Side-chain swaps in a nanobody directed at a ribosome-associated protein

The target is a ribosome-associated protein from the Terrabacteria group.

Target sequence: MHDVVVTGPLPLGAFLKLTGVAATGGQAKVIVQSGAVSVNGATETRRGRTLGIGDVVRVGTREYRVWSSPD

Starting nanobody, numbered sequentially along the chain: EVQLVESGGGLVQPGGSLTLSCAASGFTFSKKPMAWYRQAPGKKRELVAGILNPYLIRYMDSVKGRFTISRDNAKNSVYLQMNSLRAEDTAVYYCATPGDSIVVIILDEASYDLWGQGTLVTVSS

The predicted pose of the binder on its target:
Amino acid sequence: MHDVVVTGPLPLGAFLKLTGVAATGGQAKVIVQSGAVSVNGATETRRGRTLGIGDVVRVGTREYRVWSSPD
Amino acid sequence: EVQLVESGGGLVQPGGSLTLSCAASGFTFSKKPMAWYRQAPGKKRELVAGILNPYLIRYMDSVKGRFTISRDNAKNSVYLQMNSLRAEDTAVYYCATPGDSIVVIILDEASYDLWGQGTLVTVSS
């Protein structure tokens, strides 16, 4: 489990790029649309899904818990 | 300019205690995770502890139960309380924070762009 701090609401596609799971937006699209990603245990196929505090993103063997900076 | 200034290092006997402090300036301290790293001579730098808030605090396994990380956002400071010190804890201790990253993996050294100069802790009988 990796603990990830984000500075604000972040779409799943951007999250995958910024964490290094995907090198490009196109790669993130392919990864998400193929059904390789789950959020909170459920497959997510929309890279526009906004991630919030406490969301758990899993892709392959990688698992990320989302945290937000205090305002 | 961003500054991180560590203090509190020194010589202590095995089993002793020491409190490290890190004073931060030049950025919005309360919004950033902070970490302590250490580097012993001839070894790679390693994470000791990371903190975002009271609910996100993480430690390396070898220091769990002995070290406590904390922060005081009003004083722009992060602390490391070190108890039950051992010879293997001898190292230079560094305070670190990410730069302008949108995403920070709190236990990943690559997330941390800004580092202090370090404070030496020597544990010796």

All structures and binding effects described here are computed predictions, and none has been measured.

1. The swap R58K, in CDR2, is predicted to weaken binding relative to the starting design. The binder's Arg58 forms a salt bridge with target Asp3, whereas the lysine design cannot be placed reliably on the target. Lysine keeps the charge but lacks arginine's reach and broad guanidinium group, so positive charge alone appears insufficient here. The starting design remains the incumbent, the best design so far.

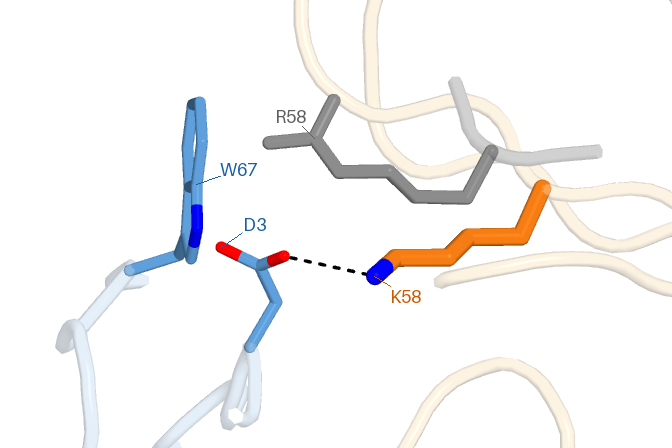
R58K is shown with the old side chain in gray, the new one in orange, and target Asp3 and Trp67 in blue. Each close-up shows one of several predicted models, with close polar atoms joined by dashes; some don't hold up in repeat predictions, and the text doesn't count them.

2. Y55E, also in CDR2, leaves predicted binding about the same. Tyr55 rests against target Trp67, and glutamate does so too, which suggests that this contact does not require an aromatic ring. The swap is not retained.

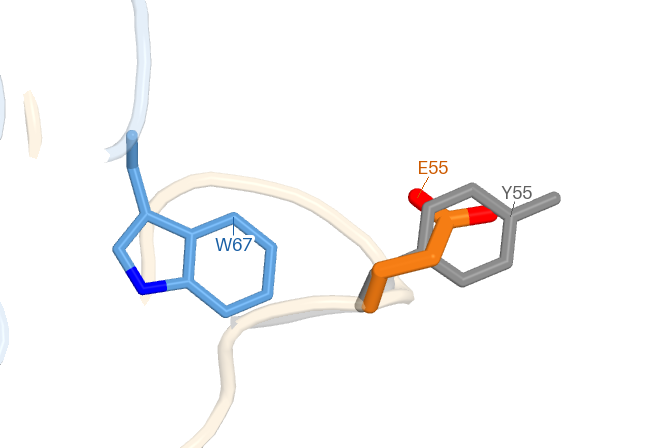
Y55E is shown beside target Trp67.

3. With L52I in CDR2, binding is predicted to weaken greatly. Leu52 lies against target Val5, and its replacement leaves no dependable model of the complex. Isoleucine has the same size but branches nearer the backbone, so the site probably selects for shape as well as hydrophobicity. Leucine stays.

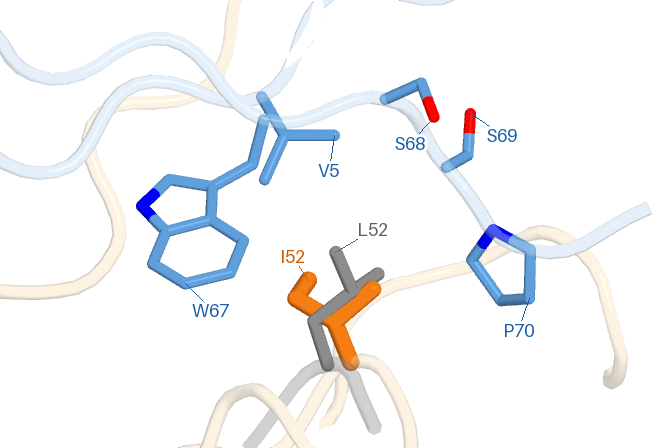
L52I is shown with target Val5 and the stretch from Trp67 to Pro70.

4. The CDR1 swap S30R is predicted to strengthen binding. Ser30 only grazes target Pro70, while arginine donates a hydrogen bond to the backbone of Asp71, the last residue of the target chain. The longer side chain plausibly spans a gap that serine cannot. This design becomes the incumbent.

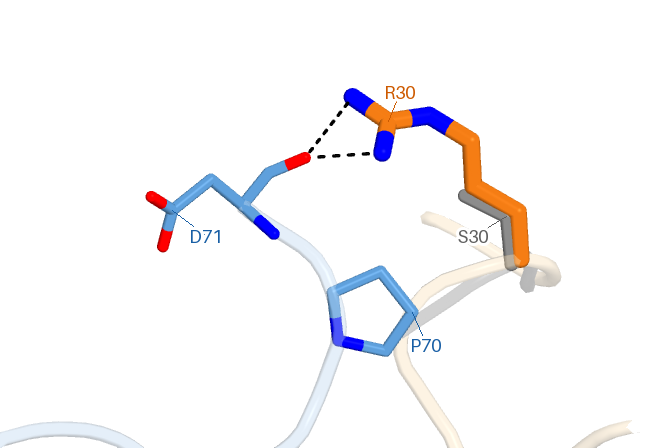
S30R is shown near target Pro70 and Asp71.

5. In CDR3, V103Y is predicted to weaken binding sharply. Val103 nestles against target Val4 and Leu18, a nonpolar surface suited to a compact aliphatic group. The tyrosine design yields no trustworthy bound arrangement, perhaps because its large ring and polar hydroxyl cannot be accommodated. The incumbent keeps valine.

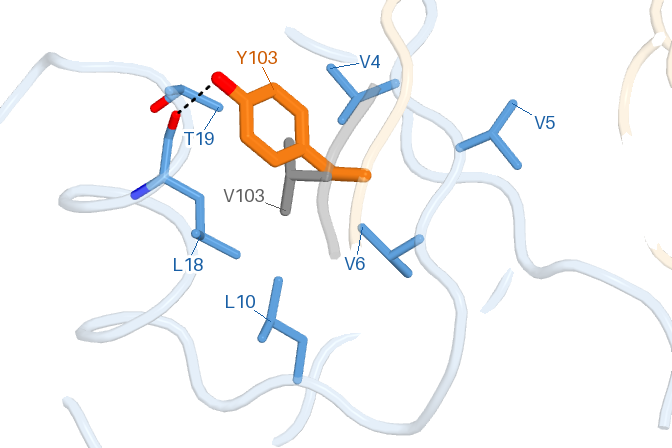
V103Y is shown among target Val4, Val5, Val6, Leu10, Leu18 and Thr19.

6. S101Q, in CDR3, makes no appreciable difference to predicted binding. Serine and glutamine both merely brush target Thr7, so the longer neutral side chain finds no new partner. The incumbent is unchanged.

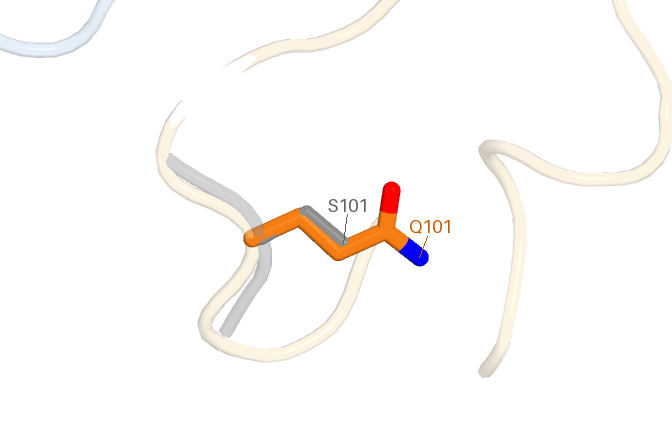
S101Q is shown with no target residue near enough to be drawn.

7. At the same position, S101R is predicted to strengthen binding greatly. Like serine, arginine makes only glancing contact with target Thr7, so the contacts do not explain the gain. Since neutral glutamine has no such effect, a longer-range influence of the positive charge is possible, though unproven. The new incumbent carries S30R+S101R.

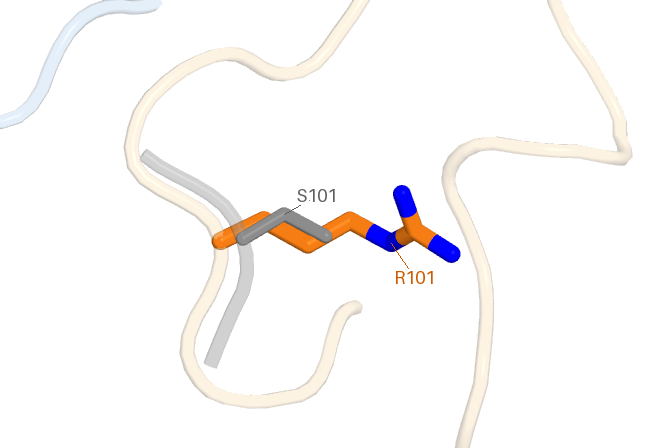
S101R is shown with no target residue within drawing range.

8. The CDR2 swap L56D is predicted to weaken binding severely. Leu56 sits against target Asp3 and Trp67, and with aspartate the binder's placement becomes uncertain. The swap removes nonpolar surface from beside the tryptophan and would bring a negative charge toward Asp3, either of which could account for the loss. Leu56 is kept.

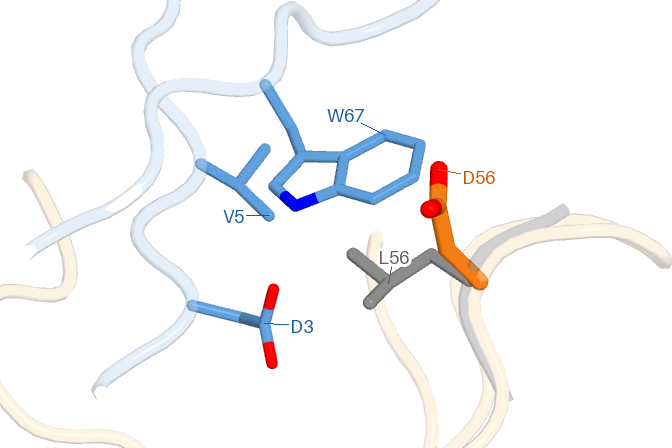
L56D is overlaid on the earlier design's pose, with target Asp3, Val5 and Trp67.

9. With L107D in CDR3, binding is predicted to strengthen. Leu107 has no consistent partner, whereas aspartate lies against target His2 and hydrogen-bonds to it, a natural pairing of carboxylate and imidazole. Nearby, binder Ile105 gains contact with target Val4 and Thr19, and binder Ile106 with target Val5, although a backbone hydrogen bond between binder Lys31 and target Ser69 is lost. The new polar anchor may seat CDR3 more closely along the target strand. The incumbent is now S30R+S101R+L107D.

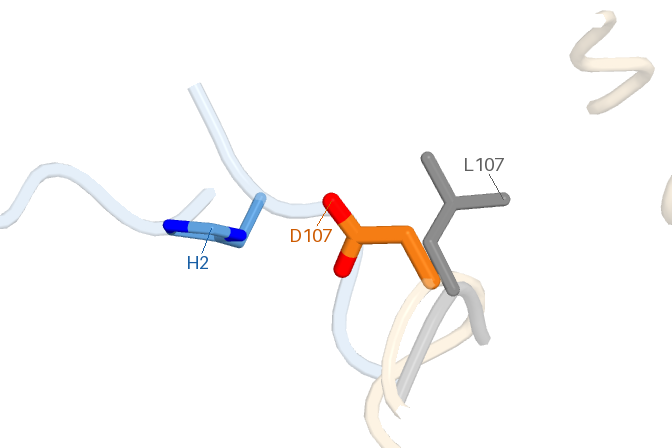
L107D is shown next to target His2.

10. R30Y, in CDR1, is predicted to leave binding essentially unchanged. Tyrosine preserves the hydrogen bond to the backbone of target Asp71 and also leans on Pro70. Elsewhere, binder Arg58 no longer lies close to the like-charged target Arg65, as it does in the incumbent, but no net benefit follows. Position 30 seems to need a long hydrogen-bond donor more than a charge. Arg30 stays.

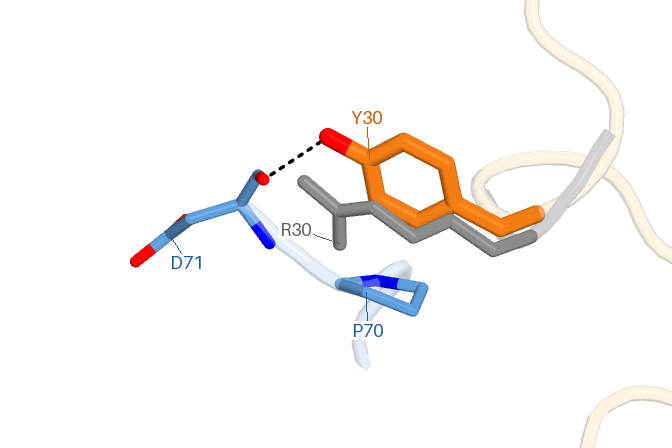
R30Y is shown with target Pro70 and Asp71.

11. For Y55V in CDR2, predicted binding is level with the incumbent's. The much smaller valine still meets target Trp67, so the bulk of tyrosine appears dispensable. Binder Arg58 and target Arg65 again move apart without evident advantage, and the swap is not carried forward.

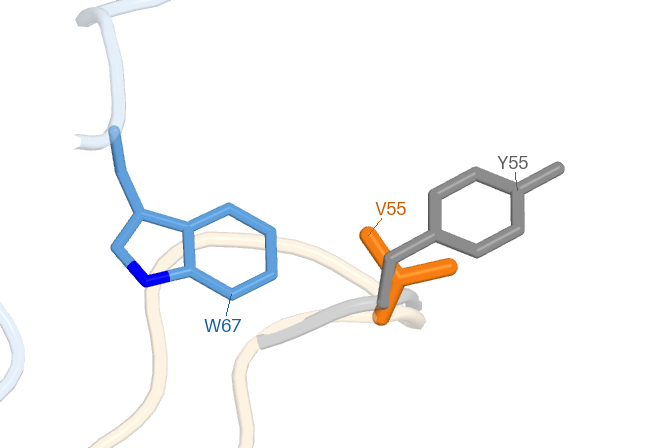
Y55V is shown alongside target Trp67.

12. Y55L is predicted neither to strengthen nor to weaken binding. Leucine takes over tyrosine's contact with target Trp67. Aromatic, acidic and aliphatic side chains all behave similarly here, which points to a permissive position, in contrast to neighbouring Leu56, where an acid is poorly tolerated. The incumbent retains Tyr55.

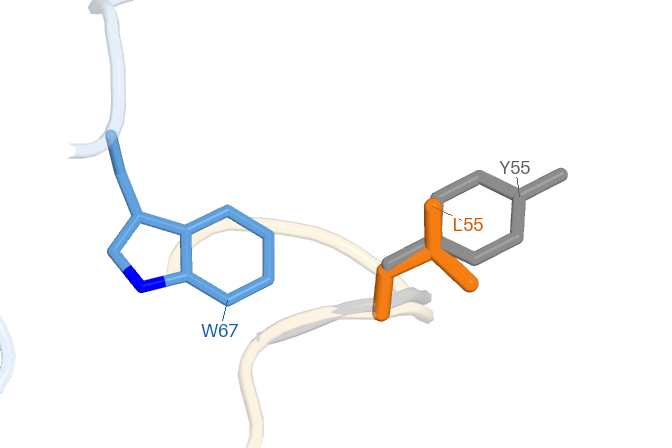
Y55L is shown with target Trp67.

13. In CDR3, D107E is predicted to weaken binding by a wide margin. Glutamate still touches target His2 but loses aspartate's hydrogen bond, and its carboxylate approaches the similarly charged target Asp3. The extra methylene thus appears to trade a favorable interaction for a repulsive one. The backbone hydrogen bond between binder Lys31 and target Ser69 returns without making up the loss, and Asp107 stays.

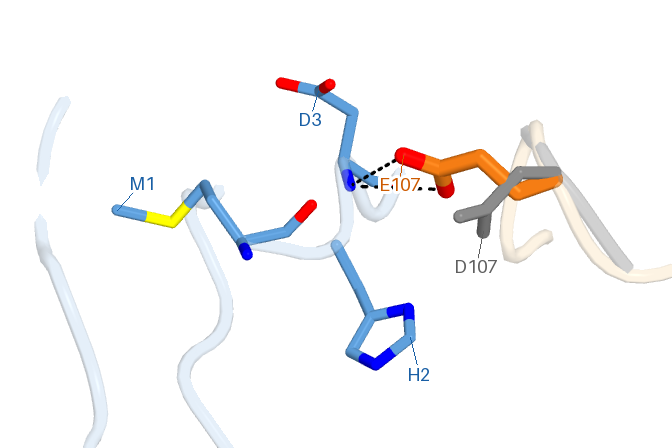
D107E is shown with target Met1, His2 and Asp3.

14. The swap D107T is predicted to weaken binding. Threonine makes no lasting contact with His2 or any other target residue. The packing of binder Ile105 against target Val4 and Thr19 disappears, as does that of binder Ile106 against target Val5, while binder Lys31 regains its bond to target Ser69. This reverses the changes seen with L107D and supports the inference that aspartate holds the adjoining segment in place. The loss is smaller than with glutamate, perhaps because threonine brings no repelling charge. The incumbent stands.

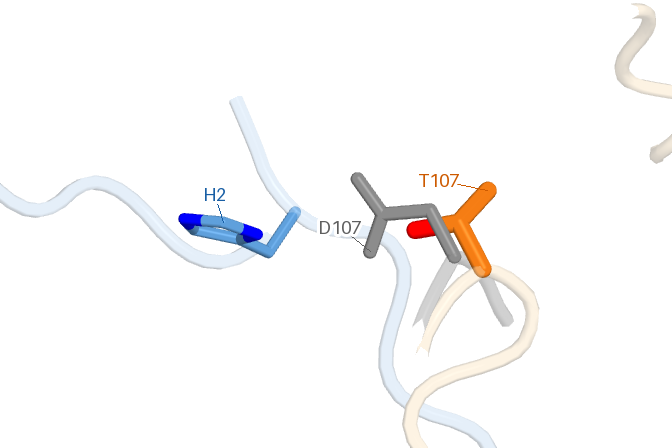
D107T is shown near target His2.

15. I102F, in CDR3, has little effect on predicted binding. Ile102 forms a main-chain hydrogen bond with target Thr7 and rests its side chain on Leu18. Phenylalanine keeps both interactions and spreads over target Thr7, Gly8 and Leu10, but binder Ile105 loses contact with target Val4. The gains and the loss may cancel, and isoleucine is kept.

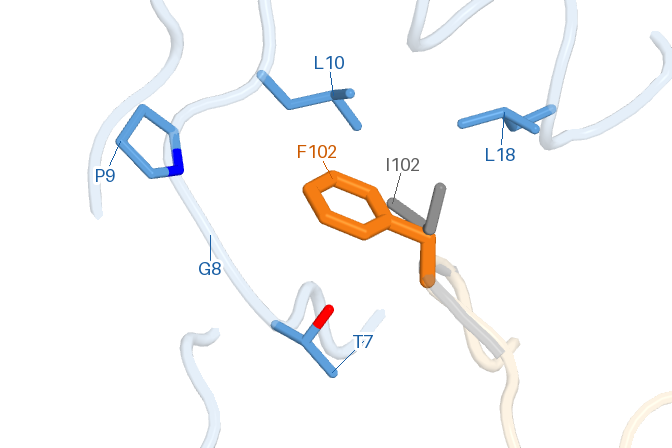
I102F is shown with target Thr7, Gly8, Pro9, Leu10 and Leu18.

16. With I102Y, predicted binding stays about where it is. Tyrosine retains the main-chain bond to target Thr7 and the contact with Leu18, lies across Gly8, Pro9 and Leu10, and hydrogen-bonds to the backbone of Pro9. Binder Ile105 again parts from target Val4. Both aromatic swaps suggest that this target loop has room for a ring, although covering it brings no net gain. Ile102 remains.

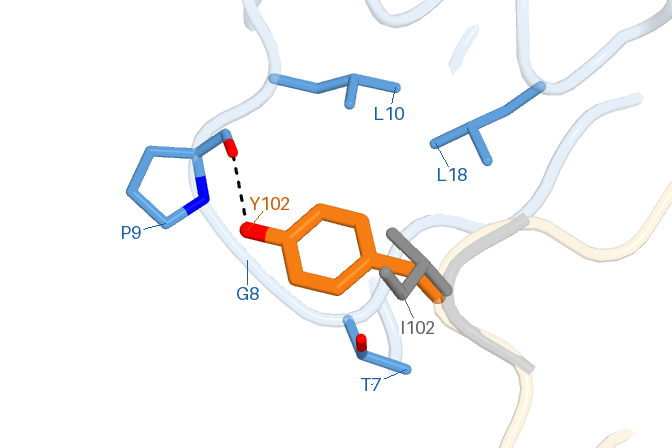
I102Y is shown with the target stretch from Thr7 to Leu10 and with Leu18.

17. The CDR2 swap R58E is predicted to leave binding much as it is. Arg58 forms a salt bridge with target Asp3 but also lies near target Arg65. Glutamate gives up both the attraction and the repulsion, and rests against Asp3 despite their like charges. The salt bridge therefore seems dispensable in this incumbent. The contacts do not explain why charge reversal is tolerated when lysine is not, although lysine is tested only in the starting design. Arg58 is retained.

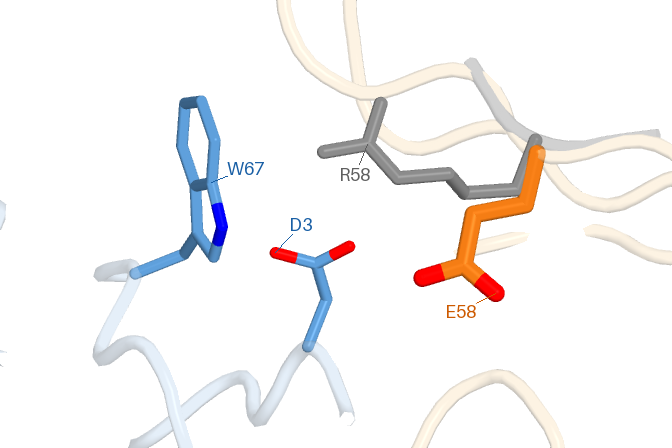
R58E is shown with target Asp3 and Trp67.

18. V104F, in CDR3, is predicted to weaken binding greatly. Val104 pairs with target Val5 through a main-chain hydrogen bond. Phenylalanine keeps this bond and adds side-chain contact with Val5, while binder Ile102 gains a further backbone hydrogen bond to target Thr7. These contacts do not account for the loss, though the bulky ring might strain the loop. The incumbent keeps Val104.

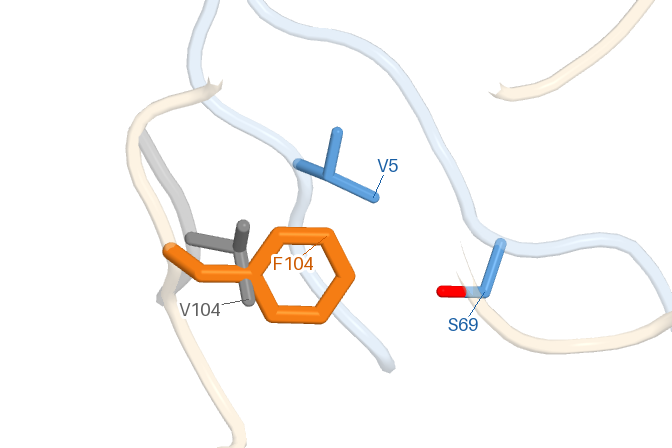
V104F is shown with target Val5 and Ser69.

The best design overall is S30R+S101R+L107D. It is predicted to bind far more strongly than the starting nanobody, and its interface is modelled with confidence.

Final sequence: EVQLVESGGGLVQPGGSLTLSCAASGFTFRKKPMAWYRQAPGKKRELVAGILNPYLIRYMDSVKGRFTISRDNAKNSVYLQMNSLRAEDTAVYYCATPGDRIVVIIDDEASYDLWGQGTLVTVSS

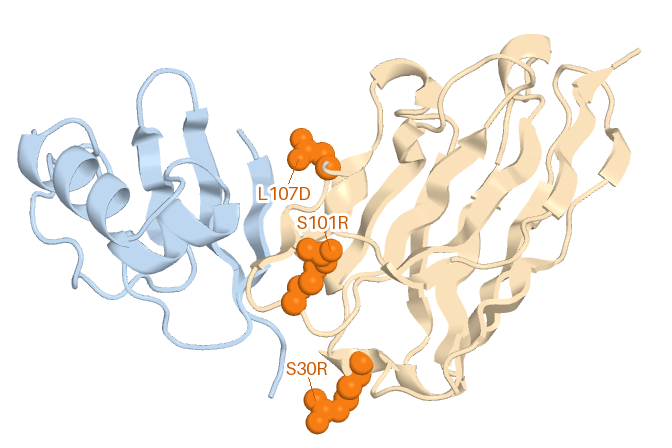
The whole final complex is shown with the target in pale blue, the binder in pale orange, and the side chains of S30R+S101R+L107D as orange spheres.

The predictions favor a binder whose CDR3 runs along the target's N-terminal strand, with the main chain of Ile102, Val104 and Ile106 hydrogen-bonded to target Thr7, Val5 and Asp3, respectively. Nonpolar side chains in this segment cover target Val4 and Val5 and the helical residues Leu18 and Thr19. Compact valines are preferred at binder positions 103 and 104, whereas position 102 accepts either isoleucine or an aromatic ring. On either side, the predictions favor arginine at 101, for reasons the contacts leave open, and aspartate at 107, which hydrogen-bonds to target His2.

In CDR2, the predictions favor leucine at 52, against target Val5, and at 56, against target Asp3 and Trp67. Position 55 tolerates every side chain tried, and position 58 accepts arginine or glutamate. In CDR1, position 30 is best served by arginine or tyrosine, donors long enough to reach the backbone of target Asp71. The choices to avoid, on the computed evidence, are isoleucine at 52, aspartate at 56, lysine at 58, large rings at 103 and 104, and leucine, threonine or especially glutamate at 107.